# Substitutions in a minibinder against a bacterial PIN domain-containing protein

The target is a bacterial PIN domain-containing protein: MAILYLLDANTLIDANRDYYGIGQVDEYWEWLVHFGEQGRIKIPVEVYEELKAGSDALSAWAKQGETETALKFVEEVDIDLVRRVTEEGYAADLTDIEIEEIGRDPFLIAYALADPASRVIVTSERSKPRAQRKNRKVPDVCVQFGIRPCNAFTFGRELGFRTDWRDHL

The starting minibinder is: PSEEKRQLFRRLLALVEKEEERFKDNAEFMKLLKQLQEEVNSEDPDFAVVLRLVMKILKVMSEQIEAEAANN

All structures and effects here are computed rather than measured, and each outcome comes from comparing predicted interfaces.

## The start of helix 1 and its neighbours on helix 3

The first step changes K to L at binder position 5, and the modelled interface is about as good as before. Leucine rests against target E49, which lysine only grazes, but this brings no clear benefit. The starting design remains the current lead.

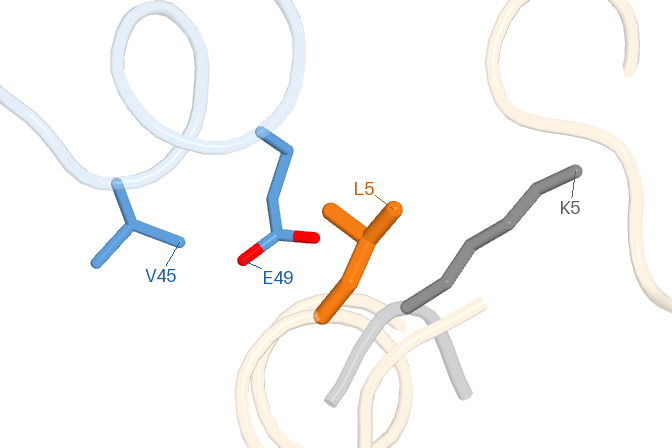
K to L at position 5, with the old side chain gray, the new one orange, and target V45 and E49 blue. The close-ups each come from a single predicted structure, whose polar contacts are dashed; some don't hold up in repeat predictions, and the text doesn't count them.

With K to D at position 5 and L to M at position 51, the modelled interface improves greatly. The binder shifts, and D5 forms a salt bridge, a pairing of opposite charges, with target R104. On helix 3, flexible M51 keeps leucine's contact with target F107 and trades G103 for the hydrophobic I99. The binder's E4 backbone also hydrogen-bonds to target R104, L8 reaches target F107, and R11 pairs with target E46. Either substitution could be responsible, and both enter the current lead.

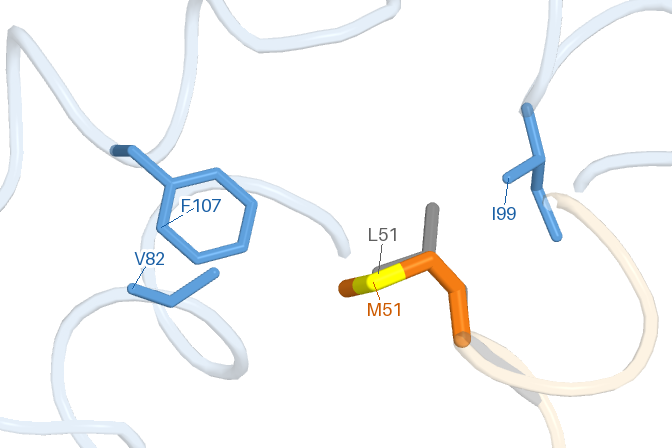
L to M at position 51 near target V82, I99 and F107, with the old binder laid onto the new pose.

Next come F to M at position 47 and L to V at position 58, which fall far behind in the prediction. F47 lies against target I99, E100 and G103, whereas M47 meets E49 in a shifted pose. V58 keeps leucine's partners, target I79 and R83, but D5 loses its salt bridge and approaches the similarly negative target E49.

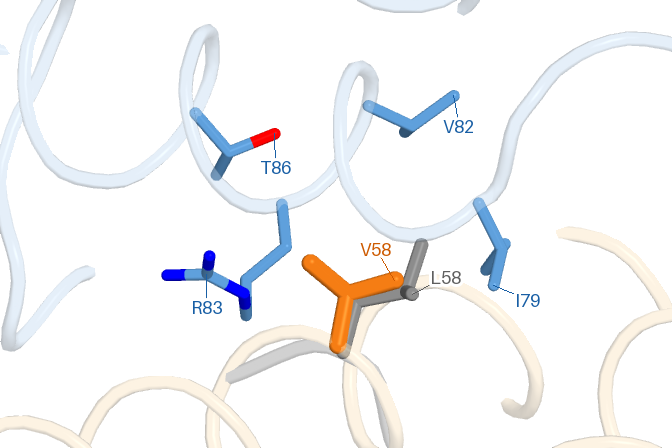
L to V at position 58 near target I79, V82, R83 and T86, with the old binder laid onto the new pose.

Changing E to I at position 4 and Q to Y at position 7 is predicted to be harmful. Both residues gain contacts, I4 with target E50 and Y7 with target V45 and E49. However, position 4 loses its backbone hydrogen bond to target R104, and K59 its salt bridge to target E87. Greasier side chains on an acidic patch may be poor compensation.

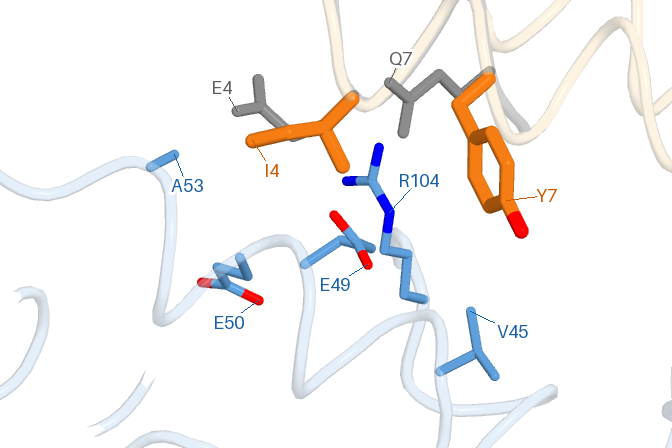
E to I at position 4 and Q to Y at position 7, with target V45, E49, E50 and R104.

## Charged residues along helix 3

When K becomes Y at position 59, the modelled interface deteriorates. Lysine pairs with target E87, while uncharged tyrosine finds no lasting partner. The lost attraction may explain the cost in this particular design.

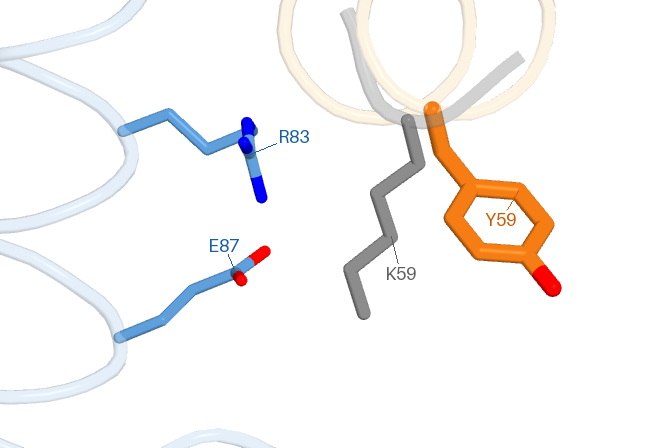
K to Y at position 59, beside target R83 and E87.

Swapping R to K at position 52 is predicted to be harmless. Lysine gives up arginine's hydrogen bond to the backbone of target L94, but keeps the salt bridge with D96 and leans on I99. Positive charge may be enough here. The current lead keeps R52.

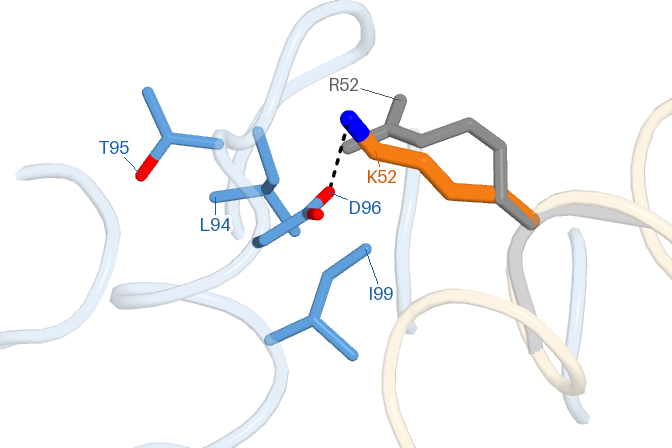
R to K at position 52, beside target L94, T95, D96 and I99.

## The middle of helix 1 and the start of helix 3

The substitution of L to I at position 15 comes out ahead in the prediction and joins the current lead. Both side chains touch target E76 and I79. Elsewhere, R11 gains contact with target V45, and K59 loses its bridge to target E87, which is evidently dispensable here. The contacts do not clearly explain the gain.

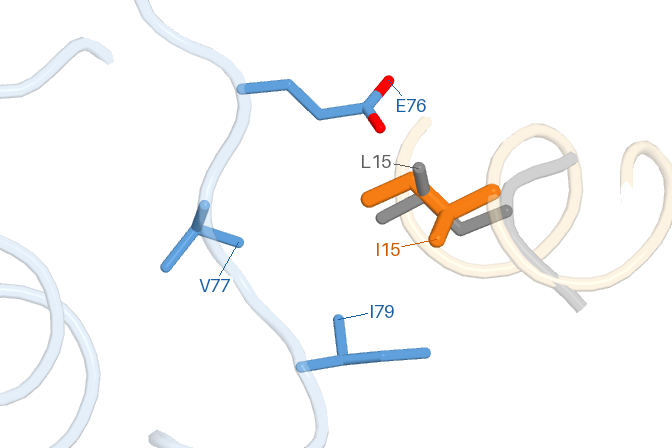
L to I at position 15, beside target E76, V77 and I79.

Combining V to Y at position 16 with A to W at position 48 is predicted to be very harmful. The binder can no longer be placed reliably, so its new contacts are unknown. In the current lead, V16 only brushes target I79, and little A48 sits against target D96 and I99. One or both sites may lack room for an aromatic ring.

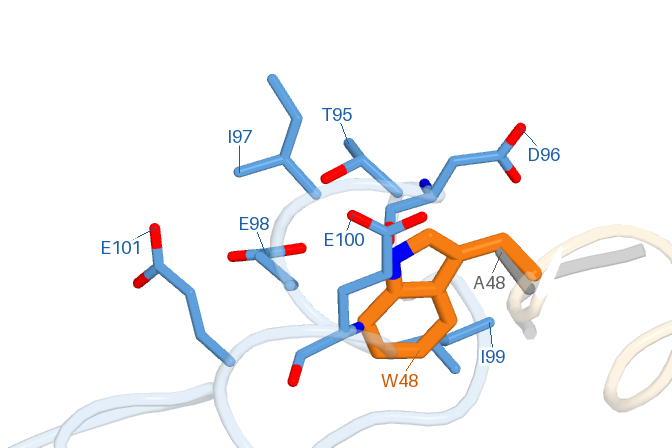
A to W at position 48 near target residues T95 to E101, with the variant laid onto the earlier pose.

The modelled interface deteriorates sharply with F to V at position 47 and R to N at position 52. Again, no trustworthy arrangement emerges. The step removes both the ring that covers target I99, E100 and G103 and the charge that pairs with target D96. Either loss could loosen this end of helix 3.

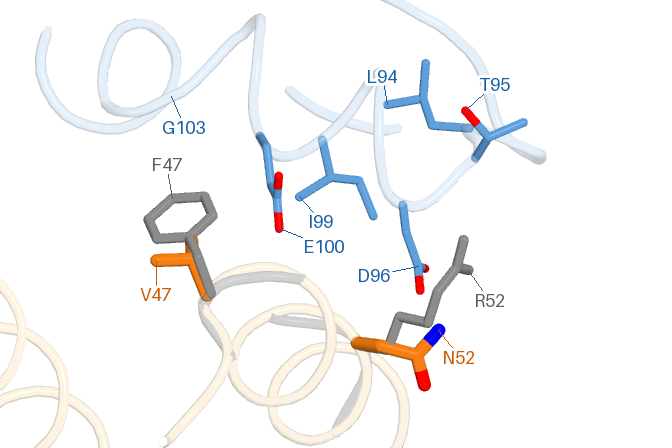
F to V at position 47 and R to N at position 52 near target D96, I99, E100 and G103, laid onto the earlier pose.

## Around target R104 and R83

A variant with D to E at position 5 and L to V at position 58 comes out far behind in the prediction. The binder sits differently, and E5 lies near the negative target E49 instead of pairing with R104. V58 still touches target I79 and R83. Glutamate's extra length or valine's poor fit to helices could be at fault, and this step cannot separate them.

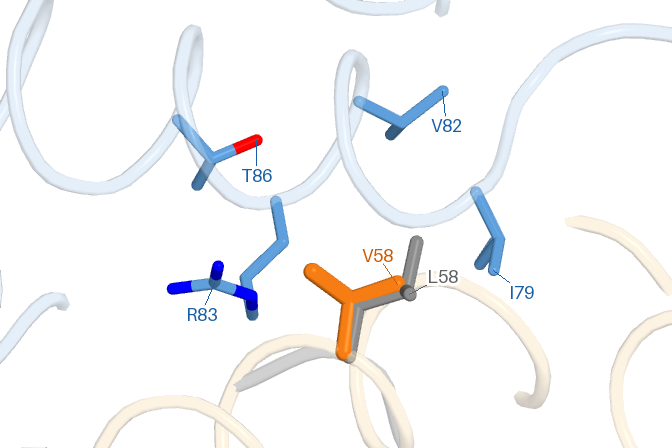
L to V at position 58 beside target I79, V82, R83 and T86, with the old binder superimposed on the new pose.

On its own, D to P at position 5 is predicted to be harmful. Proline hardly reaches target R104 and cannot form aspartate's salt bridge. The binder's E4 picks up a bridge to R104 but loses its backbone hydrogen bond, and R11 loses its pairing with target E46. This suggests that aspartate matters, although proline may also distort the helix.

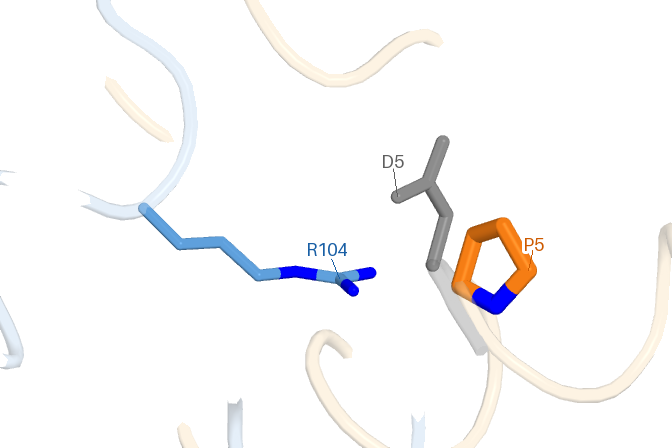
D to P at position 5, beside target R104.

With M to L at position 55 and L to A at position 58, the modelled interface improves greatly, and both pass into the current lead. L55 adds target V82 to methionine's contacts with R83 and T86. A58, though small, still touches target I79 and R83, while the binder's V54 replaces I15 against I79. Helix 3 may now fit more snugly, but neither substitution can take sole credit.

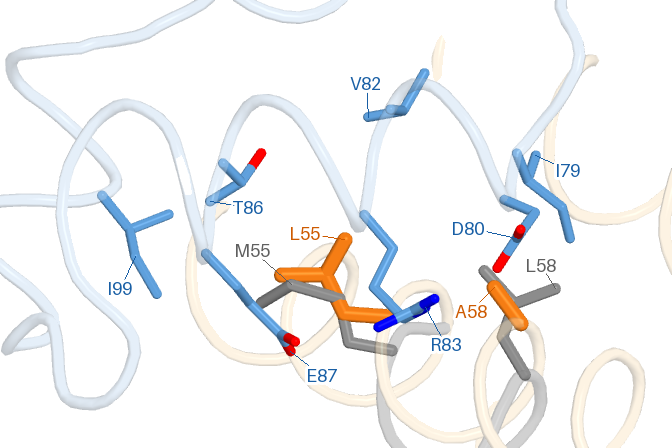
M to L at position 55 and L to A at position 58, with target I79, V82, R83 and T86.

## Along both contact helices

Changing K to L at position 59 and S to K at position 62 leaves the prediction about level, so neither is kept. Both old residues only skim the target. L59 now rests on target R83, and K62 pairs with target D80, though repulsion from the nearby R83 may offset that attraction.

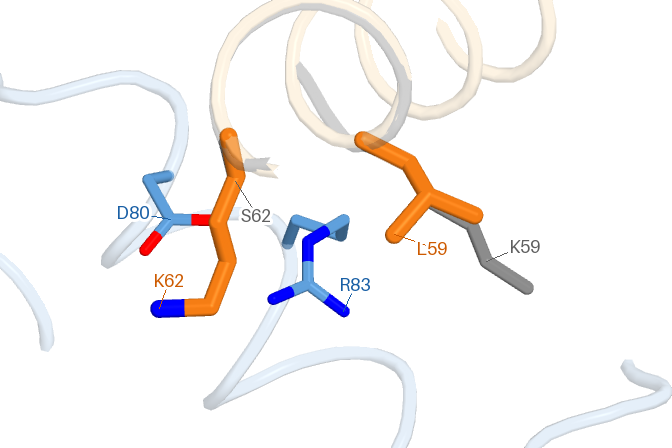
K to L at position 59 and S to K at position 62, beside target D80 and R83.

Together, E to D at position 4 and L to F at position 55 are predicted to be harmless, and the current lead stands. D4 keeps the backbone hydrogen bond to target R104 and adds a salt bridge, but sits near the negative target E50, while R11 loses its bridge to target E46. F55 meets the same target residues as leucine, suggesting room for a larger hydrophobic group.

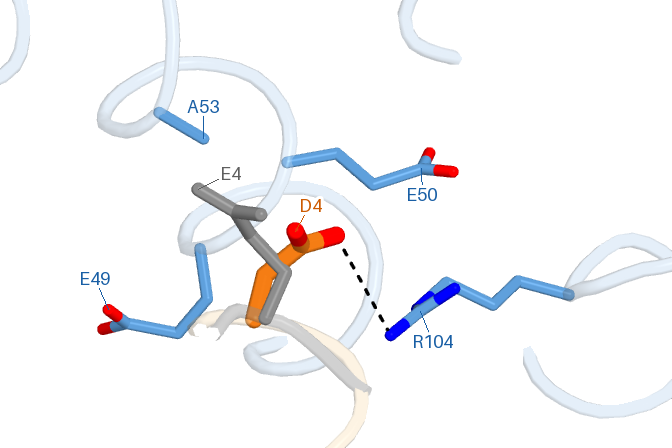
E to D at position 4, with target E49, E50, A53 and R104.

The modelled interface holds steady with I to T at position 57 and S to K at position 62, and neither is carried forward. Position 57 makes no consistent target contact before or after. K62 again pairs with target D80, without an evident payoff.

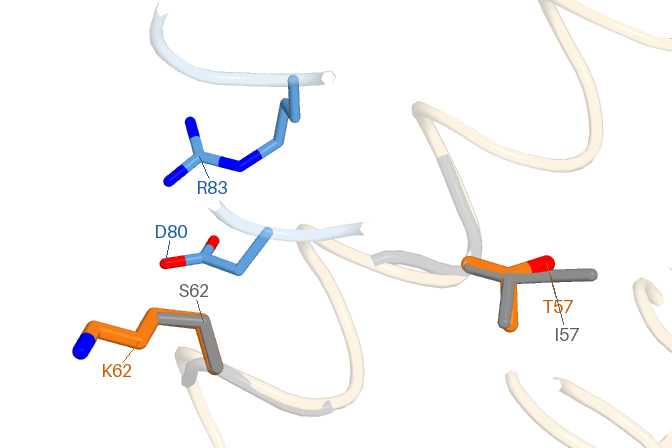
I to T at position 57 and S to K at position 62, with target D80 and R83.

The pair of L to F at position 12 and K to D at position 59 comes out behind in the prediction. F12 touches target F107 as leucine does, but L8 moves from F107 to target E46, and Q7 leaves target E49. Position 59 only grazes target R83 either way. The larger ring may crowd L8 aside, though the charge reversal could also contribute.

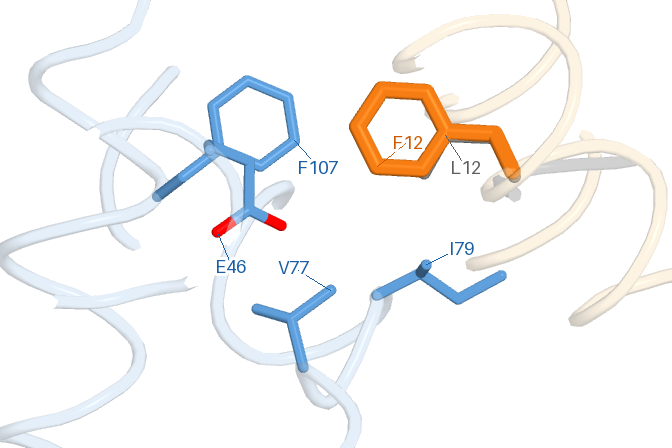
L to F at position 12, with target E46, V77, I79 and F107.

Substituting Q to R at position 7 and K to H at position 18 makes little predicted difference, leaving the current lead in place. R7 lies against target E49 as glutamine does. H18 loses lysine's salt bridge with target E76, so that pairing may contribute little.

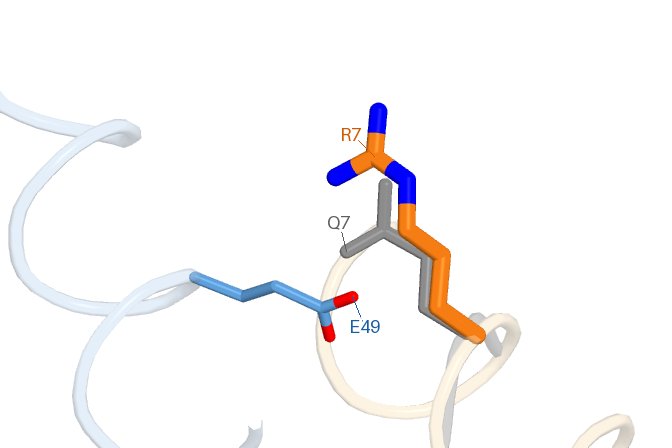
Q to R at position 7, beside target E49.

Trimming E to A at position 4 is predicted to be harmless, though it is not adopted. Alanine loses contact with target E49 and A53, and R11 its bridge to target E46. Contact with target E50 survives, as does the backbone hydrogen bond to R104, which may matter more than the side chain.

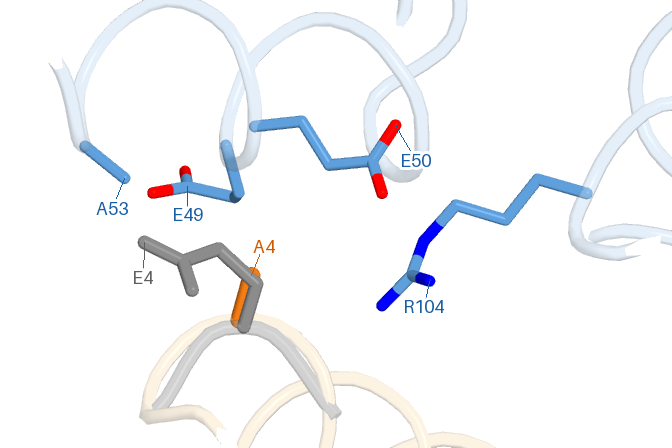
E to A at position 4, with target E49, E50, A53 and R104.

## The whole interface

The best design overall, far ahead of the start in the prediction, is: PSEEDRQLFRRLLAIVEKEEERFKDNAEFMKLLKQLQEEVNSEDPDFAVVMRLVLKIAKVMSEQIEAEAANN

It carries K to D at position 5, L to I at position 15, L to M at position 51, M to L at position 55 and L to A at position 58, and its interface is modelled with confidence.

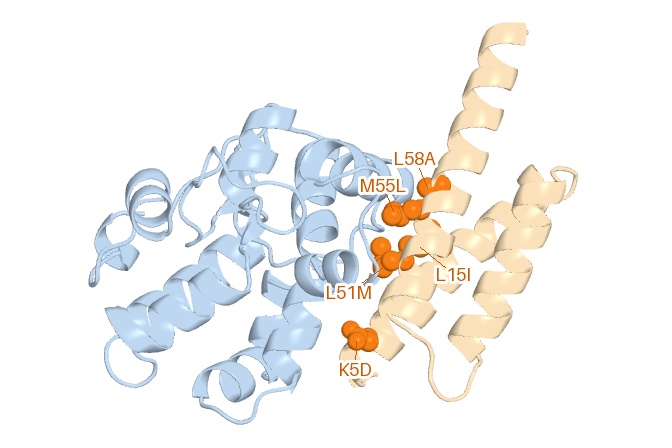
The final complex, with the target pale blue, the binder pale orange, and side chains that differ from the start as orange spheres.

For this target, the predictions favor hydrophobic packing flanked by well-placed charges. On binder helix 1, that means aspartate at position 5 and the backbone of position 4 engaging target R104, leucines at 8 and 12 against target F107, and isoleucine at 15. The side chain at position 4 can be acidic or small.

On helix 3, they favor aromatic F47, small A48 and flexible M51 around target I99, with a positive residue at 52 for target D96. Leucine or phenylalanine at 55, alongside alanine at 58, suits the target surface from I79 to T86. An extra salt bridge from position 62 brings no predicted gain.

The predictions argue against proline at binder position 5 and tyrosine at 59. Other cautions rest on paired substitutions, so the blame is less certain: valine at 58, glutamate at 5, isoleucine at 4 with tyrosine at 7, aromatic rings at 12, 16 or 48, aspartate at 59, and removing the ring at 47 or the charge at 52.